# Design review: a minibinder for a PadR family regulator

The target was a PadR family transcriptional regulator from Methanobrevibacter.

Target sequence: MDDYKSDIQKDYSEVVRNNLIINHYVKGMSRFLILWIVKYNGSIHGYGILKELDKFFSTFIKEQSLKKSNPSNIYPILNKMEESGILVSELRIENNKKIKYFKITPDGEYLLEYIYSRFDVIHNNPQWKLLFEDMDKMI

Starting binder: MFFFLLPIIALLSSSSSDDDGDDEKKKEKKKFAIKFIVFFVVFKFVLDGDEEEAKKVIKALKKLVDDDDKKYVDENYEEFKELFGV

Backbone model:
């Protein structure tokens, strides 16, 4: 029990220093964005997903607030999403090369719709709407 | 618009600087922020298989929220795990 209280104080300090909550949130958001990118394009290869994802974070990358995504980060994520059944892949031959294309599955479509419903709750909340409007004025 | 950062910003703003305002509206903003943060933390955990890291993040989030909200964090964590089949 005493170790738990000490861990709380240490964990809070580490959260602030290491941006633990922010980092995990952004990484989770990236997985949602990947799901959307794949659905919106119908089918798309891994490098295409990487390029589309960078568009969402381009401002933060330019500011050096986030590092640019690289293939070694994206392909393990795509493989796990396929293992989870929310994406499926197929090989296609383009210019004599085998390229892996990803598509969304019915389970992935359901998950994406659920996420949309969570954003809809926030978007329709009057206090969140006021916050968004205030932020838009600052831009 | 950077709406994906707004839940985090709102949560941190509510915990660090508030003393006068409509408490009910502030509670609603915190609840939306908690739900949103917990959702994407669980989403990452489910896809990555990294429950130990997710539990560390949840523990850290509980330190940033009021005692009344700690139960809400745990409830959302379990709700989203059930949603994702874990």
């Amino acid at each position: 029990m005493d170790d738990y209280k000490s861990d709380i104080q240490k964990d809070y300090s580490e959260v602030v220093r290491n941006n633990l909550i922010i980092n995990h949130y952004v990484k989770g958001m990236s997985r949602f964005l990947i799901l959307w990118i794949v659905k919106y394009n119908g089918s798309i290869h891994g490098y295409g997903i990487l390029k589309e994802l960078d568009k969402f974070f381009s401002t933060f990358i330019k500011e050096q607030s986030l590092k640019k995504s690289n293939p070694s980060n994206i392909y393990p994520i795509l493989n796990k999403m396929e293992e989870s059944g929310i994406l499926v892949s197929e090989l296609r031959i383009e210019n004599n090369k085998k390229i892996k294309y990803f598509k969304i599955t019915p389970d992935g479509e359901y998950l994406l719709e659920y996420i949309y419903s969570r954003f809809d709750v926030i978007h329709n909340n009057p206090q969140w709407k006021l916050l968004f409007e205030d932020m838009d004025k600052m831009i | 618009m950077f709406f994906f950062l707004l839940p985090i910003i709102a949560l941190l703003s509510s915990s660090s600087s508030d003393d006068d305002g409509d408490d009910e509206k502030k509670k609603e903003k915190k609840k939306f922020a908690i739900k949103f943060i917990v959702f994407f933390v669980v989403f990452k955990f489910v896809l990555d298989g990294d429950e130990e890291e997710a539990k560390k993040v949840i523990k850290a989030l509980k330190k940033l929220v009021d005692d009344d909200d700690k139960k809400y964090v745990d409830e959302n964590y379990e709700e989203f795990k059930e949603l994702f089949g874990v």

All structures and binding outcomes here were predicted by computation, and none was measured.

## 1. F4→A/I37→R

In binder helix 1, F4 lay against target Y25, M29, F57 and F60, with a backbone hydrogen bond to Y25. Binder I37, in helix 2, grazed target I21 and Y25. The candidate was predicted to bind far less avidly than the starting design and was dropped. It had no reliable pose, perhaps through losing an aromatic anchor, placing charge beside a hydrophobic surface, or both.

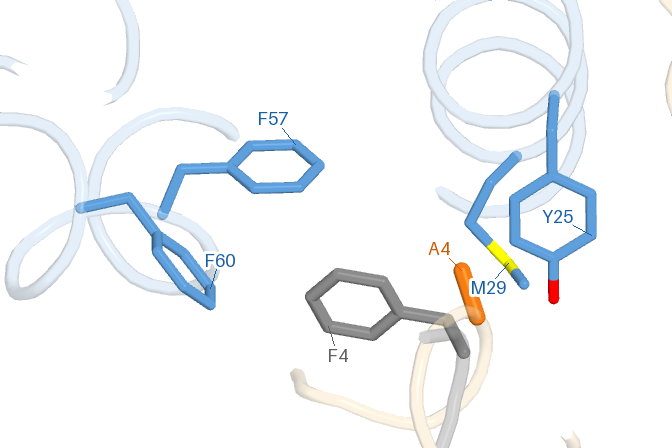
F4→A overlaid on the earlier pose, with the old side chain gray, the new one orange and target Y25, M29, F57 and F60 blue. Here and below, any dashes link polar atoms that lie close in one sampled model; only those that persist from model to model count as bonds in the text.

## 2. F36→L

Binder F36, in helix 2, touched target Y25, F119 and I122. Modelled with the target, the candidate appeared to be a weaker binder than the starting design, and its placement was uncertain. Since leucine is also hydrophobic, the site probably needed the ring's size or flat shape.

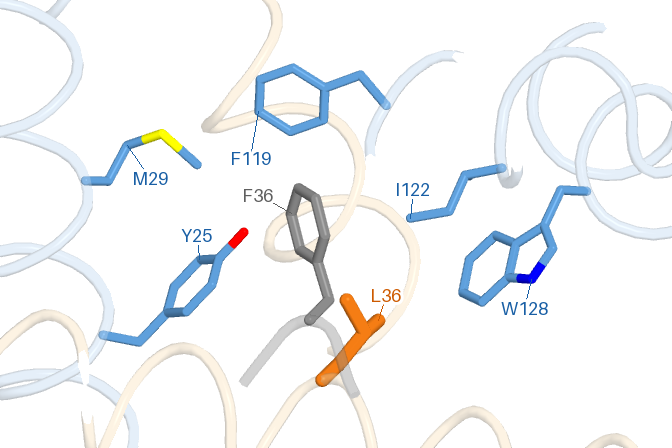
F36→L overlaid on the earlier pose, with target Y25, F119 and I122.

## 3. K25→E

Binder K25, in helix 2, rested against target Q127. The model suggested that reversing its charge lowered affinity. No dependable pose emerged, and the original contact did not explain why.

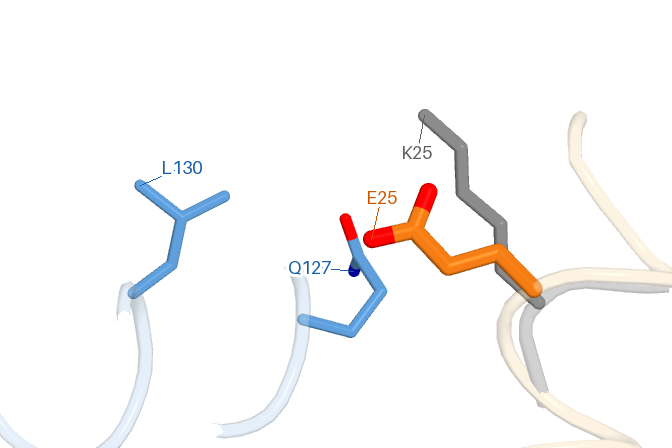
K25→E overlaid on the earlier pose, with target Q127 and L130.

## 4. I8→F/F40→K

Binder I8, in helix 1, touched target I22 and Y25, while F40 in helix 2 sat among target Y25, G28, M29, F32 and F119. This candidate was expected to bind far less avidly than the starting design. It could not be placed reliably. Burying lysine in a hydrophobic patch was a likely cost, although the larger ring at position 8 may also have crowded the interface.

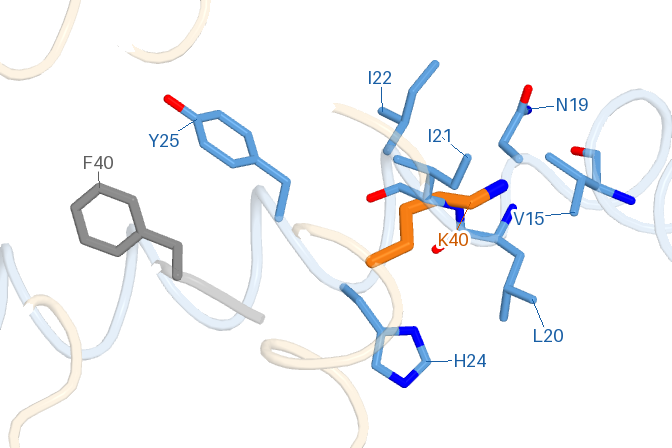
F40→K overlaid on the earlier pose, with target I21, I22, H24 and Y25.

## 5. F2→E/V57→K

F2, in the binder's N-terminal loop, contacted target T59 and F60. Binder V57, in helix 3, met target L20, I21 and H24. In the modelled complex, the candidate looked much weaker. Its binding mode was unresolved, plausibly because both replacements put charge into largely nonpolar contacts.

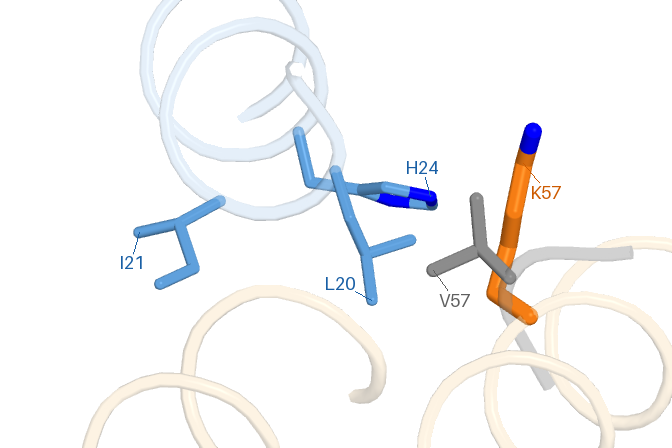
V57→K with target L20, I21 and H24.

## 6. D48→M/F84→M

Binder D48, in helix 2, formed a salt bridge with target R31 and a backbone hydrogen bond to K80. Binder F84, in helix 4, leaned on target L111. The model put affinity far below that of the starting design and gave no trustworthy pose. Methionine could preserve neither the salt bridge nor the ring, and either loss may have mattered.

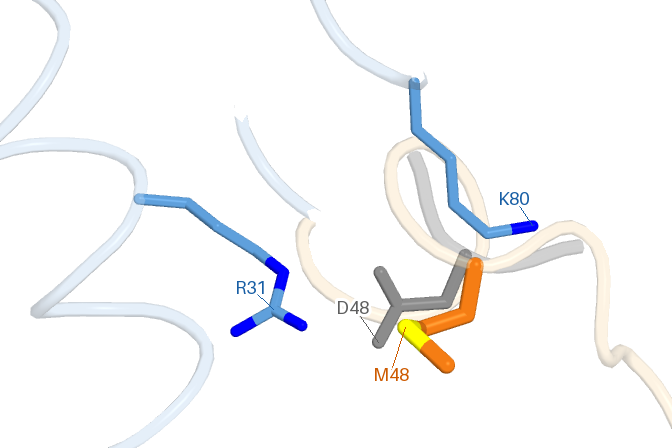
D48→M overlaid on the earlier pose, with target R31 and K80.

## 7. K35→E

Binder K35, in helix 2, held its positive charge near target R118. The candidate was predicted to bind more avidly than the starting design and became the best design so far. E35 formed a salt bridge with R118, so turning repulsion into attraction probably explained the gain, although other contacts also shifted.

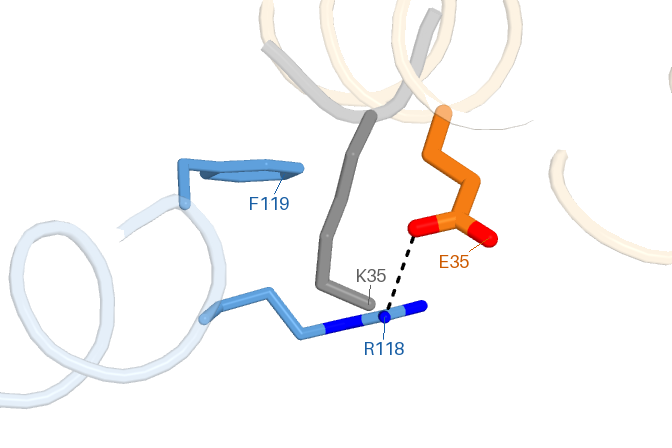
K35→E with target R118 and F119.

## 8. F4→K

With E35 in place, binder F4 touched target M29 and F57 and retained its backbone hydrogen bond to Y25. Modelled in complex, the candidate seemed far weaker than the best design so far. The pose shifted: K4 met target F132 and M135 and paired with D136, while binder I8 lost target Y25. The new salt bridge apparently could not make up for the aromatic anchor, consistent with candidate 1.

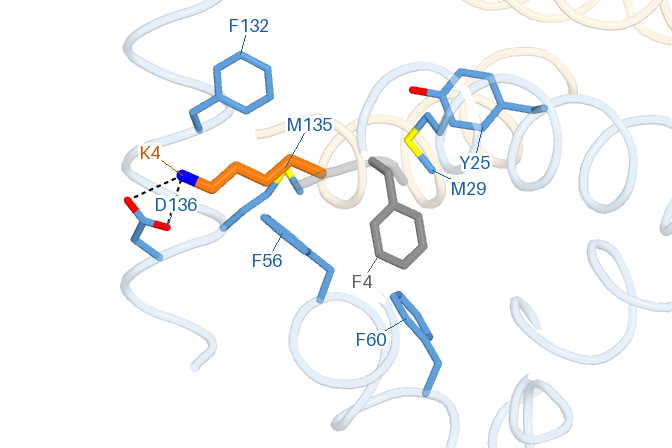
F4→K with target Y25, M29, F132, M135 and D136.

## 9. F32→W/K44→E

In binder helix 2, F32 contacted target F119 and V121, and K44 lay against target H24, K27 and R31. The model suggested much higher affinity, and both replacements were carried forward. W32 only brushed F119 and V121. E44 stayed against H24 and K27 and hydrogen-bonded to H24, as did binder E53. An acid plausibly suited this basic patch better than lysine, but neither replacement was tested alone.

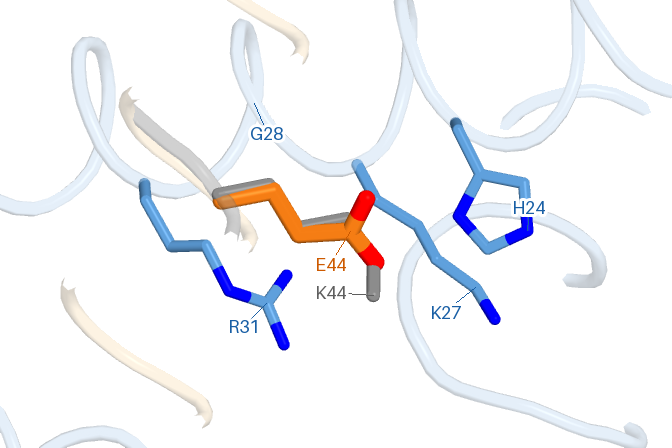
K44→E with target H24, K27, G28 and R31.

## 10. F3→V/P7→K

In binder helix 1, F3 had no persistent target contact at this stage, and P7 skimmed target Y25. The candidate was expected to bind less avidly than the best design so far. Neither new side chain engaged the target consistently. Binder L5 and I9 gained contacts, but F4 lost its hydrogen bond and I8 lost target I22, suggesting that the helix had settled less favorably.

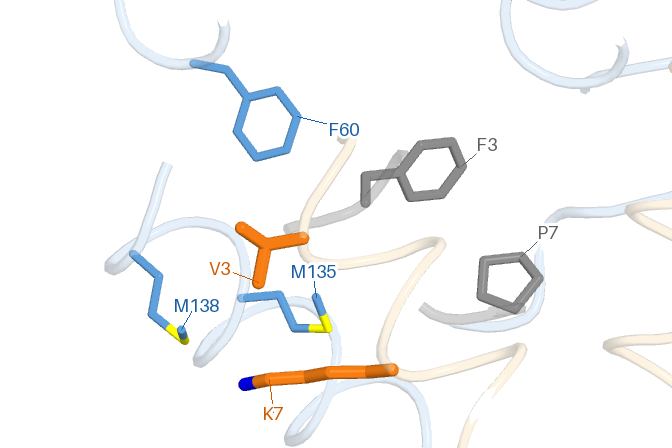
F3→V/P7→K, with the old binder overlaid on the new pose and target F60, M135 and M138 shown.

## 11. A60→E

Binder A60, in helix 3, touched target R17 and I21. In the modelled complex, the candidate seemed to bind about as well as the best design so far, and it was not adopted. E60 kept both contacts and added a salt bridge to R17, whose benefit may have been offset by the cost of shedding water.

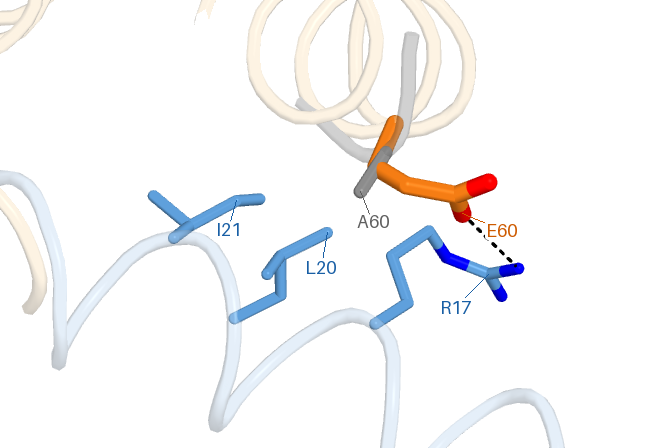
A60→E with target R17, L20 and I21.

## 12. W32→F/E44→L

Binder W32 lightly touched target F119 and V121, while E44 hydrogen-bonded to target H24 and contacted K27. The model indicated that these replacements left affinity far lower, with no reliable pose. Earlier designs had docked with phenylalanine at position 32, which cast suspicion on leucine in the basic patch without ruling out a cost from losing tryptophan.

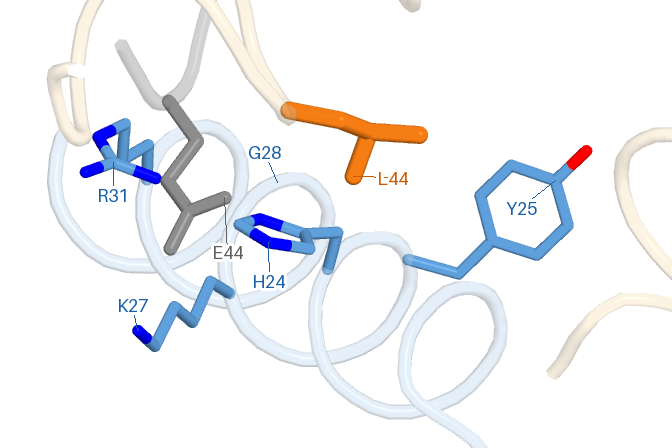
E44→L with target H24, Y25, K27 and R31.

## 13. F39→W/L47→R

In binder helix 2, F39 nestled against target Y114, I115 and F119, and L47 against target R31 and M81. The candidate was predicted to bind far less avidly than the best design so far. Its position on the target was uncertain. Tryptophan may have been too bulky, and arginine may have been repelled by R31.

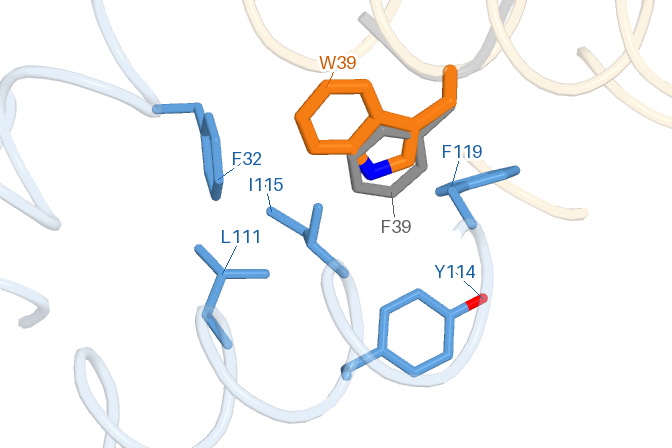
F39→W overlaid on the earlier pose, with target Y114, I115 and F119.

## 14. E79→L/F84→Y

In binder helix 4, E79 made a salt bridge with target R118, and F84 touched target L111. Modelled with the target, this candidate appeared weaker. L79 found no lasting partner, while Y84 still met L111, and contacts around binder F36 and F39 rearranged. The lost salt bridge was the simplest explanation, though the added hydroxyl could have contributed.

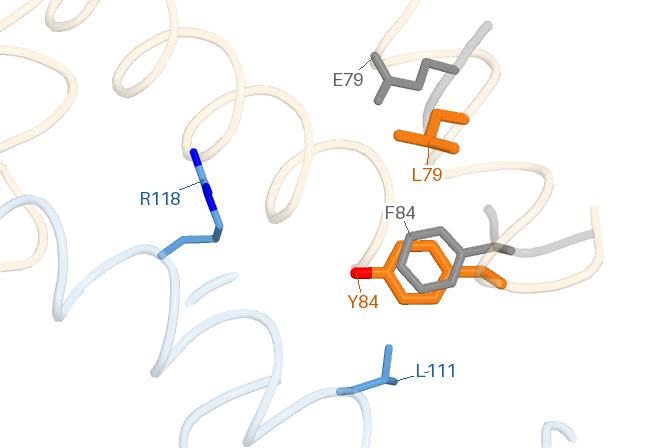
E79→L/F84→Y with target L111 and R118.

## 15. F2→Y/L83→F

Binder loop residue F2 by then only grazed target M135, and L83 in helix 4 touched target Y114. The model suggested higher affinity, and both replacements were kept. Y2 lay against target F60, F83 spanned target Y110, L111 and Y114, and binder I37 regained target Y25. Better aromatic packing at either end of the chain could have accounted for the gain.

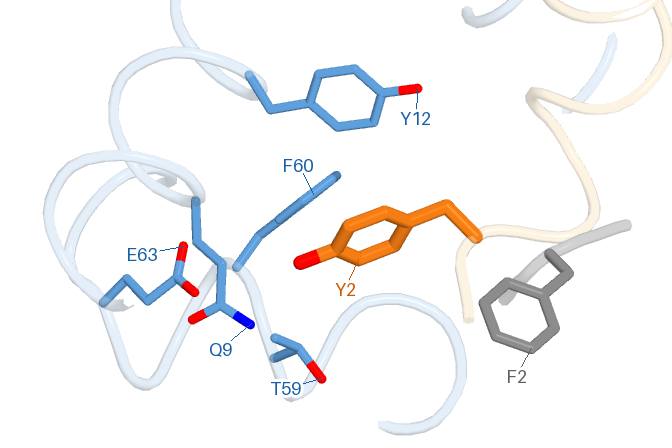
F2→Y, with the old binder overlaid on the new pose and target T59, F60 and E63 shown.

## 16. E44→L/L64→M

Binder E44 contacted target H24 and K27, hydrogen-bonding to the former, while L64 in helix 3 rested on target I21. The candidate was expected to bind far less avidly than the best design so far. L44 touched target H24, K27 and R31 without the hydrogen bond, and M64 only brushed target R17, N18 and I21. Together with candidate 12, this pointed to a preference for glutamate at position 44, although looser packing at 64 may have added to the loss.

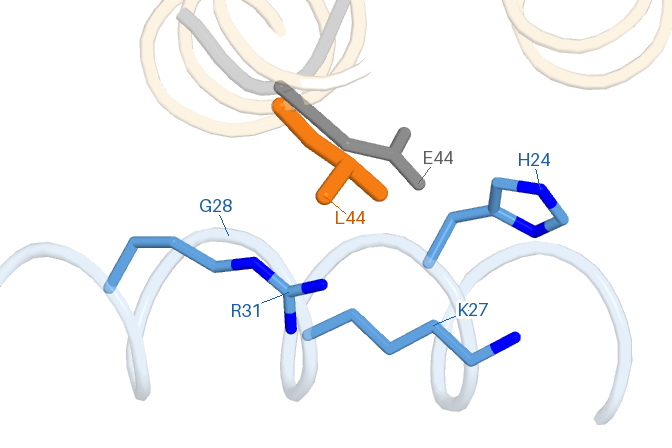
E44→L with target H24, K27, G28 and R31.

## The final design and what the target wanted

Candidate 15 was the best overall. It carried F2→Y/F32→W/K35→E/K44→E/L83→F and was predicted to bind far better than the starting design, with a confidently modelled interface.

Final binder: MYFFLLPIIALLSSSSSDDDGDDEKKKEKKKWAIEFIVFFVVFEFVLDGDEEEAKKVIKALKKLVDDDDKKYVDENYEEFKEFFGV

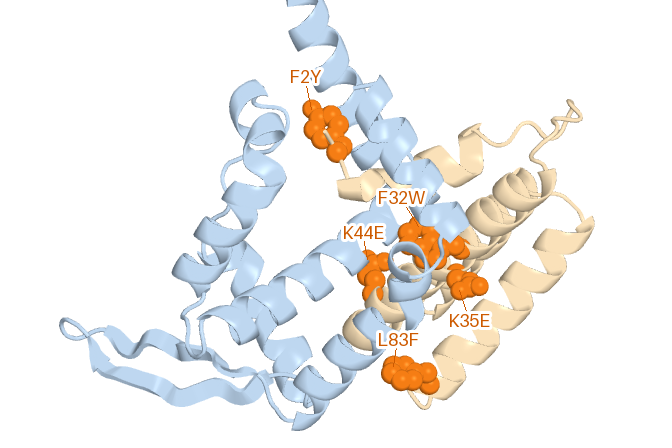
The final complex, with the target pale blue, the binder pale orange and side chains that differ from the start as orange spheres.

The predictions favored an aromatic core. Binder F4, F36 and F40 gathered around target Y25, while F39 and F43 extended the packing across target L111, Y114, I115 and F119. Single replacements supported phenylalanine at positions 4 and 36; the case for the others rested on paired replacements or contacts alone. Aliphatic binder residues I8, V57, L61 and L64 covered target L20 to I22, and Y2 and F83 were favored as a pair at the chain ends.

Around that core, the predictions favored acids facing the target's basic side chains: binder E35 and E79 at R118, D48 at R31, and E44 and E53 at H24. Only the benefit of E35 was isolated, as E44 arrived with W32.

They argued against putting charge into hydrophobic contacts, shrinking the core rings, placing positive residues near target R118 or R31, and exchanging the interface acids for hydrophobic residues. An extra salt bridge was not enough in itself: it left predicted affinity about level at binder position 60 and did not compensate for losing F4.